The target is an N-acetyltransferase from a Trueperaceae bacterium.

Target sequence: MSRASSSSEPEVKHNPAQQRFEIVLEEGTAVLVYMKVGDTLIFHHTEVPEALEGKGLASLLAKTGLDFVRENHITAGALCPFVKGYVEKHPEYQDLIKLRH

Starting minibinder sequence: MKMEEIIKEYKKKLEALGFDPEEFEEFVEFVKEAAEEAGDDDDDDDDDELIQMILAALKQLIQYIKRRRRKRLKKLLLKRR

Predicted starting complex, target first:
Amino acid sequence: MSRASSSSEPEVKHNPAQQRFEIVLEEGTAVLVYMKVGDTLIFHHTEVPEALEGKGLASLLAKTGLDFVRENHITAGALCPFVKGYVEKHPEYQDLIKLRH
Amino acid sequence: MKMEEIIKEYKKKLEALGFDPEEFEEFVEFVKEAAEEAGDDDDDDDDDELIQMILAALKQLIQYIKRRRRKRLKKLLLKRR
């Protein structure tokens, strides 16, 4: 049986029932977890297994989550340290963040 | 009053589960602002609606942290025998 992958880039899955964005790979699963309150997604936990570090997975998760917020015309709370830093480096998302102080 | 007691109680519970108290304060601020904007009529409603949204958010957060903690404990080498 041949398993051919047409893309080397990992796919981010949005799991709304579990309130998280996830990348599932053989070496482990990277997640960005949020809580939806009203029309805001509060990103409160980012986790990338050590084996998957250095591959840009946390950045891909943050980008996907923030793009989802923008596409759905809602807002975000950047609570976890990674998303806070991502937004600081990517000012195009700062208008999505409820607390700009 | 009742809201402040709820927030204080959950702060202690989450600190005991390893949640950073500074992140807790930020979480509460995000929830308060989101709840007020979702209502559209902030300050017009009594405190019940805001309290209910904050309580629901705190309950969800604590349940998530408890599940993660139980999963971690199962993975850790808890050498009972």

All structures and binding outcomes here are computed predictions, with no experimental measurements behind them.

## Mutant 1: position 23

The first mutant has methionine in place of binder Glu23, a helix 2 residue that only grazes target Leu79 and Pro81. Relative to the starting sequence, the substitution is predicted to strengthen the interaction. Met23 rests against Leu79, probably because a nonpolar side chain suits leucine better than a carboxylate does. This mutant becomes the parent sequence, the best design so far and the basis for further substitutions.

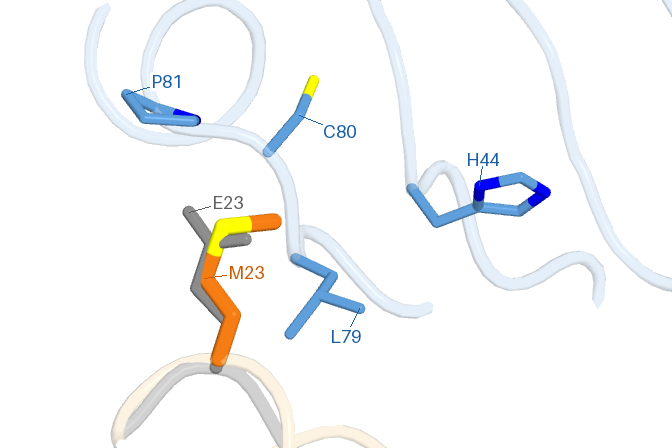
Methionine (orange) in place of binder Glu23 (gray), with target His44, Leu79, Cys80 and Pro81 (blue). Throughout, dashed lines are the polar contacts of just the one model drawn; the text goes by what most predictions agree on, which may be fewer bonds.

## Mutant 2: positions 30 and 68

Histidine replaces binder Phe30, which contacts target Ile42, Gly77, Ala78, Leu79, Lys98 and Leu99. Leucine also replaces Arg68 in helix 3, which touches and hydrogen-bonds to target His45. Predicted engagement is comparable to that of the parent sequence, which is retained. His30 keeps only Ile42, Gly77 and Leu99, while Leu68 touches His45 without the hydrogen bond. Binder Ala34 gains target Thr40, but the contacts do not clearly explain why the losses are tolerated.

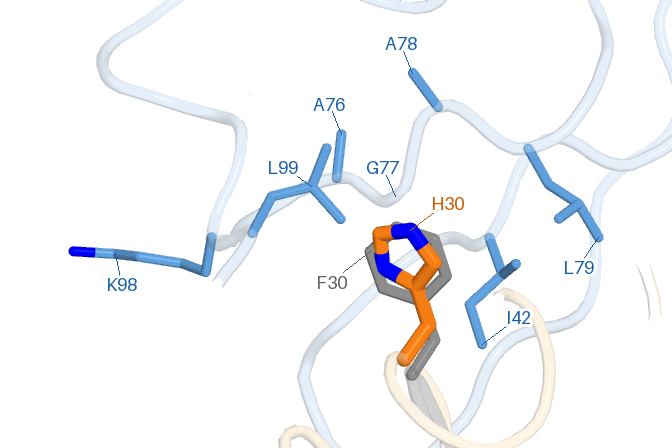
Histidine in place of binder Phe30, with target residues including Ile42, Gly77, Leu79 and Leu99.

## Mutant 3: position 61

Valine takes the place of binder Leu61, which lies against target Met35 from helix 3. In this variant, the binder's predicted hold is far weaker, and leucine stays. No reliable bound arrangement emerges. Valine's shorter reach and lower helix propensity are possible causes.

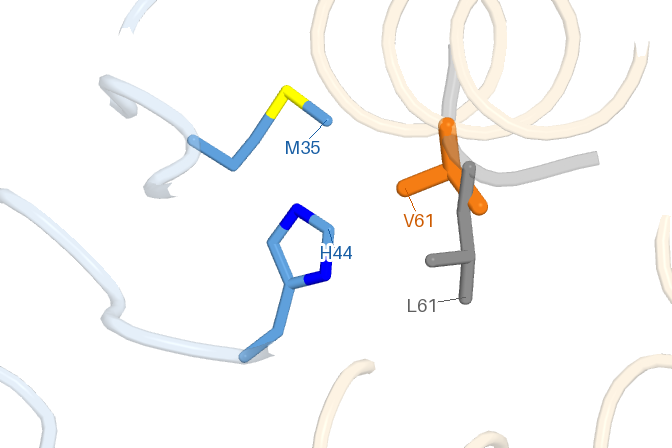
Valine in place of binder Leu61, with target Met35 and His44.

## Mutant 4: positions 61 and 68

This mutant has tyrosine in place of binder Leu61, beside target Met35, and histidine in place of Arg68, the hydrogen-bond partner of target His45. Relative to the parent sequence, the pair makes the predicted interaction much weaker and is discarded. Tyr61 reaches target Met35, His44 and Leu79, and His68 still touches His45. However, the hydrogen bond to His45 disappears, as does that between binder Gln60 and target Gln19. The bulky tyrosine may displace helix 3, although its effect is not isolated.

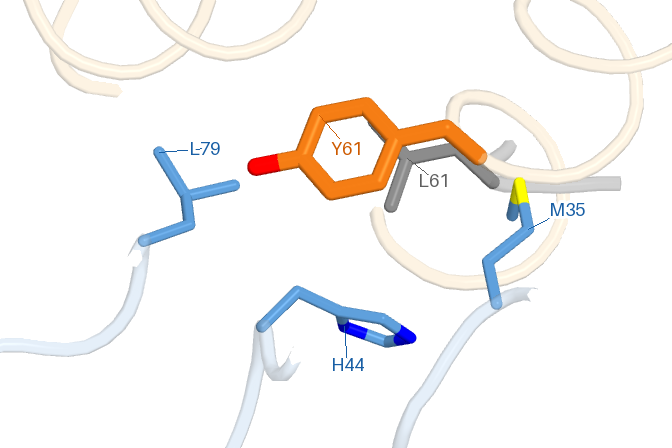
Tyrosine in place of binder Leu61, with target Met35, His44 and Leu79.

## Mutant 5: positions 33 and 34

In helix 2, glycine replaces binder Glu33, which contacts target Lys98, and asparagine replaces Ala34, which contacts target Val37. Modelled engagement is reduced, so neither is kept. Asn34 retains Val37 and hydrogen-bonds to target Thr40, but Gly33 scarcely reaches Lys98. Binder Glu29 gains target Arg100, while binder Phe30 loses target Leu99. Both new residues are poor helix formers, which may outweigh the added contacts.

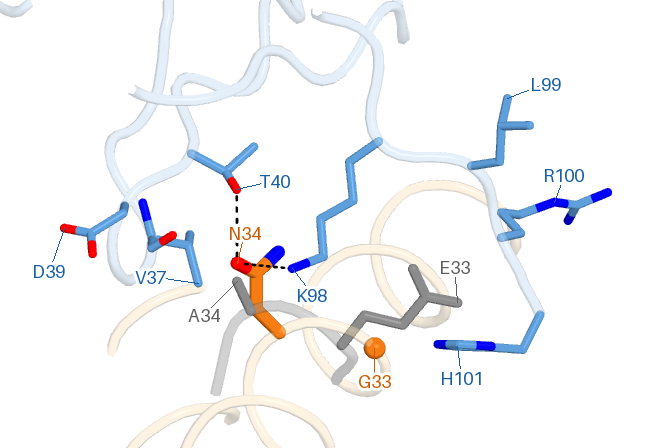
Glycine and asparagine in place of binder Glu33 and Ala34, with target residues including Val37, Thr40 and Lys98.

## Mutant 6: positions 26 and 31

Tyrosines replace binder Glu26, which touches target Leu79 and forms a salt bridge with target Lys84, and binder Val31, which meets target Val37. The expected hold on the target is far weaker, and the parent sequence stands. The complex cannot be modelled with confidence. Loss of the charge pair or crowding at Val37 could be responsible.

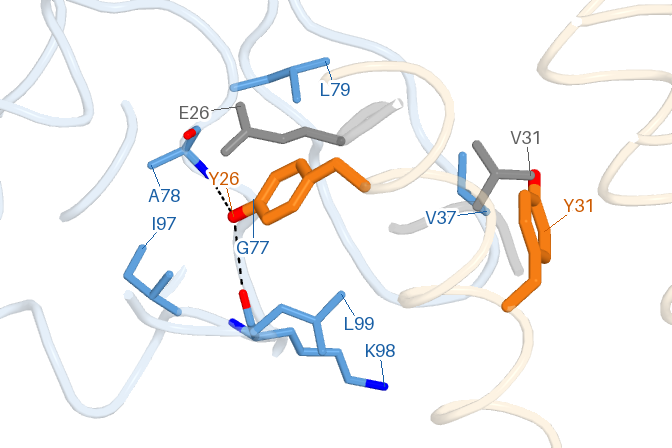
Tyrosines in place of binder Glu26 and Val31, with target residues including Val37, Leu79 and Leu99.

## Mutant 7: position 30

Methionine takes the place of binder Phe30, whose ring covers target Ile42, Gly77, Ala78, Leu79, Lys98 and Leu99. Relative to the parent sequence, this makes the predicted interaction stronger, and it is carried forward. Met30 keeps all these partners except Lys98. A flexible nonpolar chain may fit this largely hydrophobic patch better than a rigid ring does.

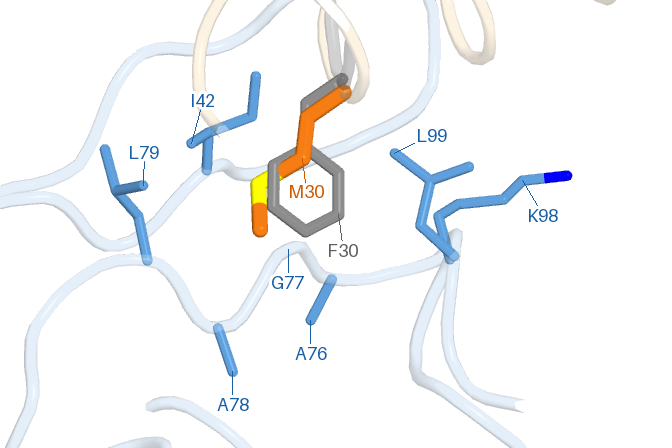
Methionine in place of binder Phe30, with target residues including Ile42, Gly77, Ala78, Leu79 and Leu99.

## Mutant 8: position 27

Leucine replaces binder Phe27, which sits against target Met35, Ile42 and Leu79. Predicted engagement falls, so phenylalanine stays. Leu27 has the same partners, but its neighbours shift. Binder Met30 loses target Ala78 and binder Gln60 loses Met35, while binder Ala57 and Leu61 gain target Met35 and His44, respectively. The smaller side chain probably fills this space less well.

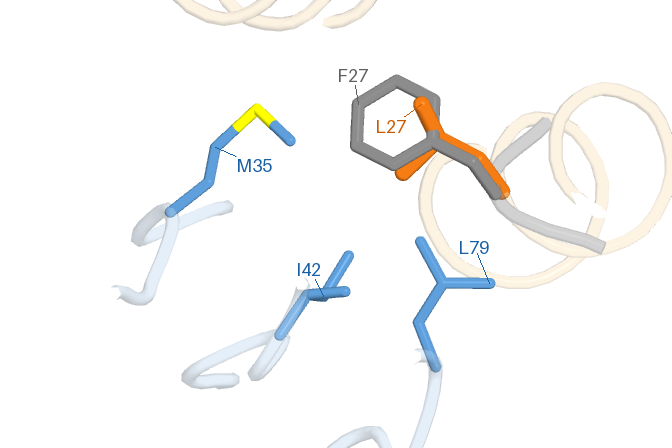
Leucine in place of binder Phe27, with target Met35, Ile42 and Leu79.

## Mutant 9: positions 45 and 64

Alanine replaces binder Asp45, a loop residue with no lasting target contact, and phenylalanine replaces binder Tyr64, which meets target Val33, His44 and His45. The binder's predicted hold is stronger, and both substitutions enter the parent sequence. Phe64 keeps the same partners, and Ala45 gains none. Removing the hydroxyl may ease burial of the ring, and removing a charge may relieve repulsion in the acidic loop, but the effects cannot be separated.

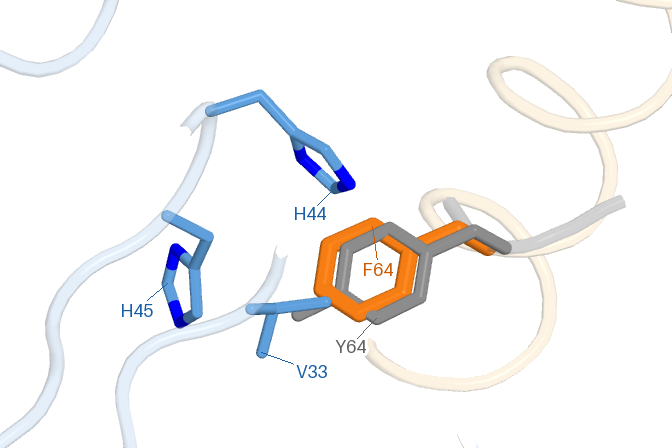
Phenylalanine in place of binder Tyr64, with target Val33, His44 and His45.

## Mutant 10: positions 4 and 33

Alanine replaces binder Glu4 in helix 1, which has no persistent target contact, and isoleucine replaces Glu33, beside target Lys98. Relative to the parent sequence, the predicted interaction is neither stronger nor weaker, and the pair is not adopted. Ala4 stays off the interface, while Ile33 contacts target Leu99 instead of Lys98, perhaps an even exchange.

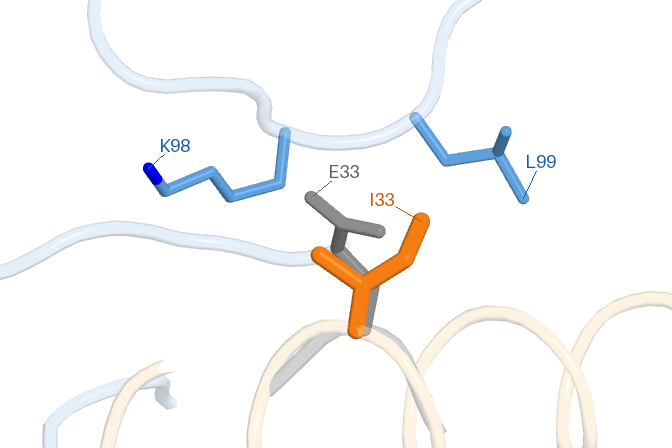
Isoleucine in place of binder Glu33, with target Lys98 and Leu99.

## Mutant 11: position 64

This mutant has threonine in place of binder Phe64, whose ring contacts target Val33, His44 and His45. Computed engagement is reduced, and phenylalanine remains. Thr64 touches only His44, apparently being too short to span the surface that either aromatic residue covers.

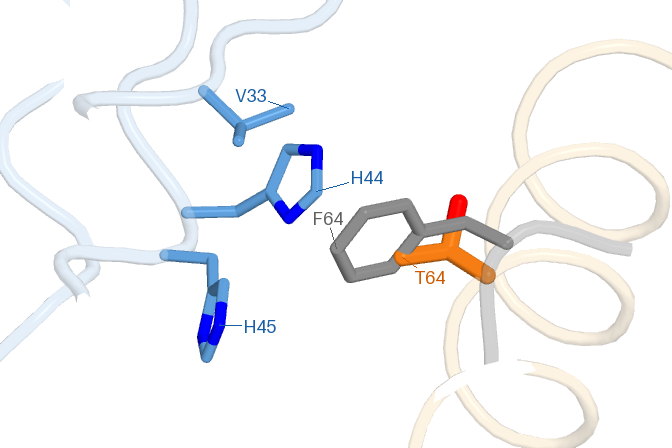
Threonine in place of binder Phe64, with target Val33, His44 and His45.

## Mutant 12: positions 55 and 61

Glutamate replaces binder Leu55, which has no consistent target contact, and tyrosine replaces Leu61, which now only brushes target Met35 and His44. The modelled hold is much weaker, and both are dropped. Tyr61 lies against His44, while Glu55 gains no target partner. Both mutants containing Tyr61 fare poorly, suggesting that the ring fits badly, though a charge at position 55 could also disturb the binder's fold.

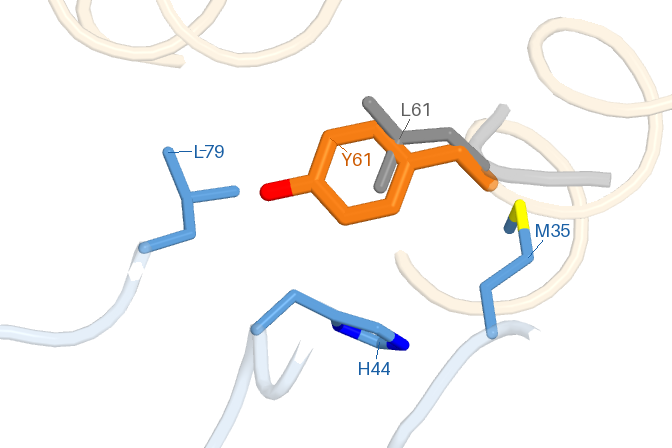
Tyrosine in place of binder Leu61, with target Met35, His44 and Leu79.

## Mutant 13: position 30

Proline takes the place of binder Met30, which contacts target Ile42, Gly77, Ala78, Leu79 and Leu99. Relative to the parent sequence, it makes the predicted interaction far weaker, so methionine stays. The binder has no dependable placement on the target. Proline lacks the amide hydrogen needed for helical hydrogen bonding and probably distorts helix 2.

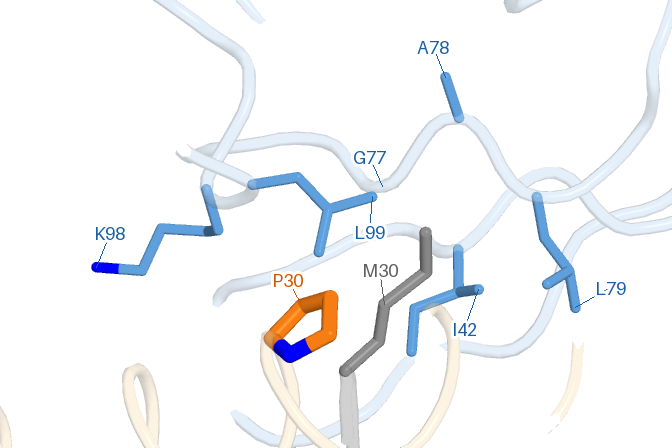
Proline in place of binder Met30, with target residues including Ile42, Gly77, Leu79 and Leu99.

## Mutant 14: position 29

Phenylalanine replaces binder Glu29, which makes only glancing contact with target Leu99. Predicted engagement is comparable to that of the parent sequence, which is kept. Phe29 rests on target Arg100, a contact that may be too peripheral to matter.

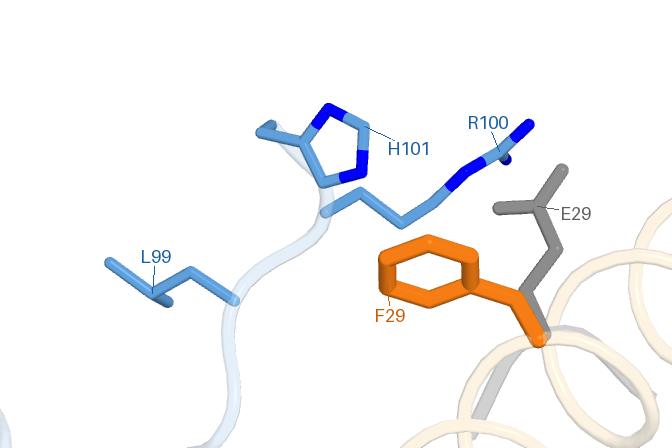
Phenylalanine in place of binder Glu29, with target Leu99, Arg100 and His101.

## Mutant 15: positions 27 and 57

Leucines replace binder Phe27, which meets target Met35, Ile42 and Leu79, and binder Ala57, which just reaches target Met35 and Val37. In this variant, the expected hold is far weaker, and neither is retained. No trustworthy complex is obtained. Leu27 alone is less damaging in an earlier parent sequence, so added bulk at position 57 probably contributes.

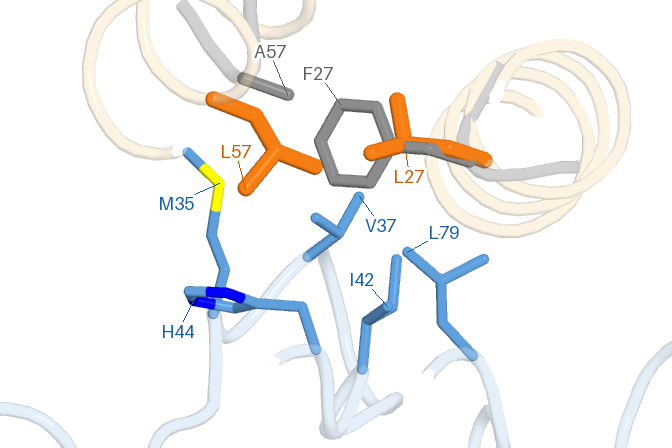
Leucines in place of binder Phe27 and Ala57, with target Met35, Val37, Ile42, His44 and Leu79.

## Mutant 16: position 29

Isoleucine takes the place of binder Glu29, at the fringe of target Leu99. Relative to the parent sequence, it leaves the predicted interaction about the same, and glutamate stays. Ile29 contacts Leu99 more fully, but as with phenylalanine, nonpolar contact at this edge seems to add little.

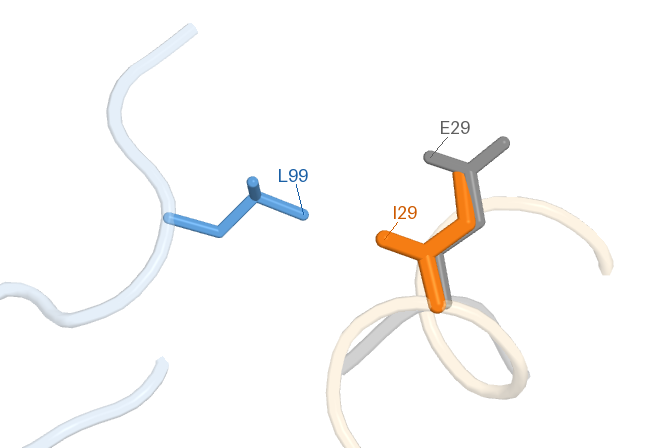
Isoleucine in place of binder Glu29, with target Leu99.

## The resulting design

The best design is mutant 9, with methionines in place of Glu23 and Phe30, alanine in place of Asp45 and phenylalanine in place of Tyr64. It is predicted to bind far better than the starting sequence, and its interface is modelled with confidence.

Final sequence: MKMEEIIKEYKKKLEALGFDPEMFEEFVEMVKEAAEEAGDDDDDADDDELIQMILAALKQLIQFIKRRRRKRLKKLLLKRR

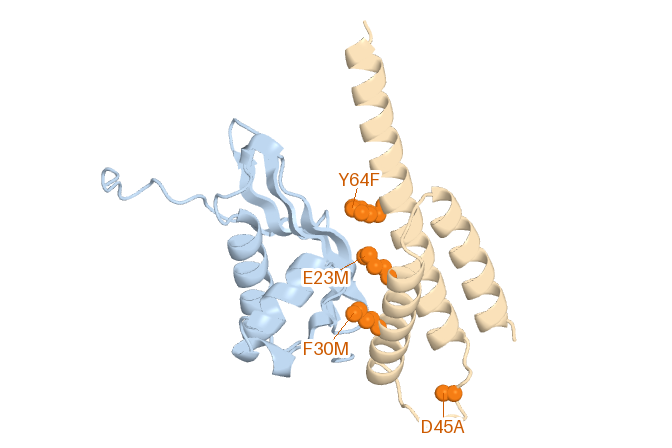
The final complex, with the target pale blue, the binder pale orange and side chains that differ from the start as orange spheres.

The predictions favor a binder that lays nonpolar side chains from helices 2 and 3 across the target's strands and Leu79. On helix 2, they prefer methionine at position 23 beside target Leu79, phenylalanine at 27 against target Met35, Ile42 and Leu79, and methionine at 30 on the patch around target Gly77. On helix 3, they favor an aromatic ring at 64 against target Val33, His44 and His45, leucine at 61 and probably a small residue at 57.

Around this core, binder Val31 and Ala34 cover target Val37. Binder Glu26, Glu37 and Arg68 form salt bridges with target Lys84, Lys98 and Glu47, respectively, and binder Gln60 hydrogen-bonds to target Gln19, although none of these binder residues is tested alone.

The predictions argue against proline in helix 2 and against smaller side chains at positions 27, 61 and 64. Less certainly, because the evidence comes from paired substitutions, they disfavor glycine and asparagine at 33 and 34, tyrosine at 26, 31 or 61, and glutamate at 55. Added nonpolar contact at position 29 brings no predicted gain, so the fit of the core appears to matter more than extending its edge.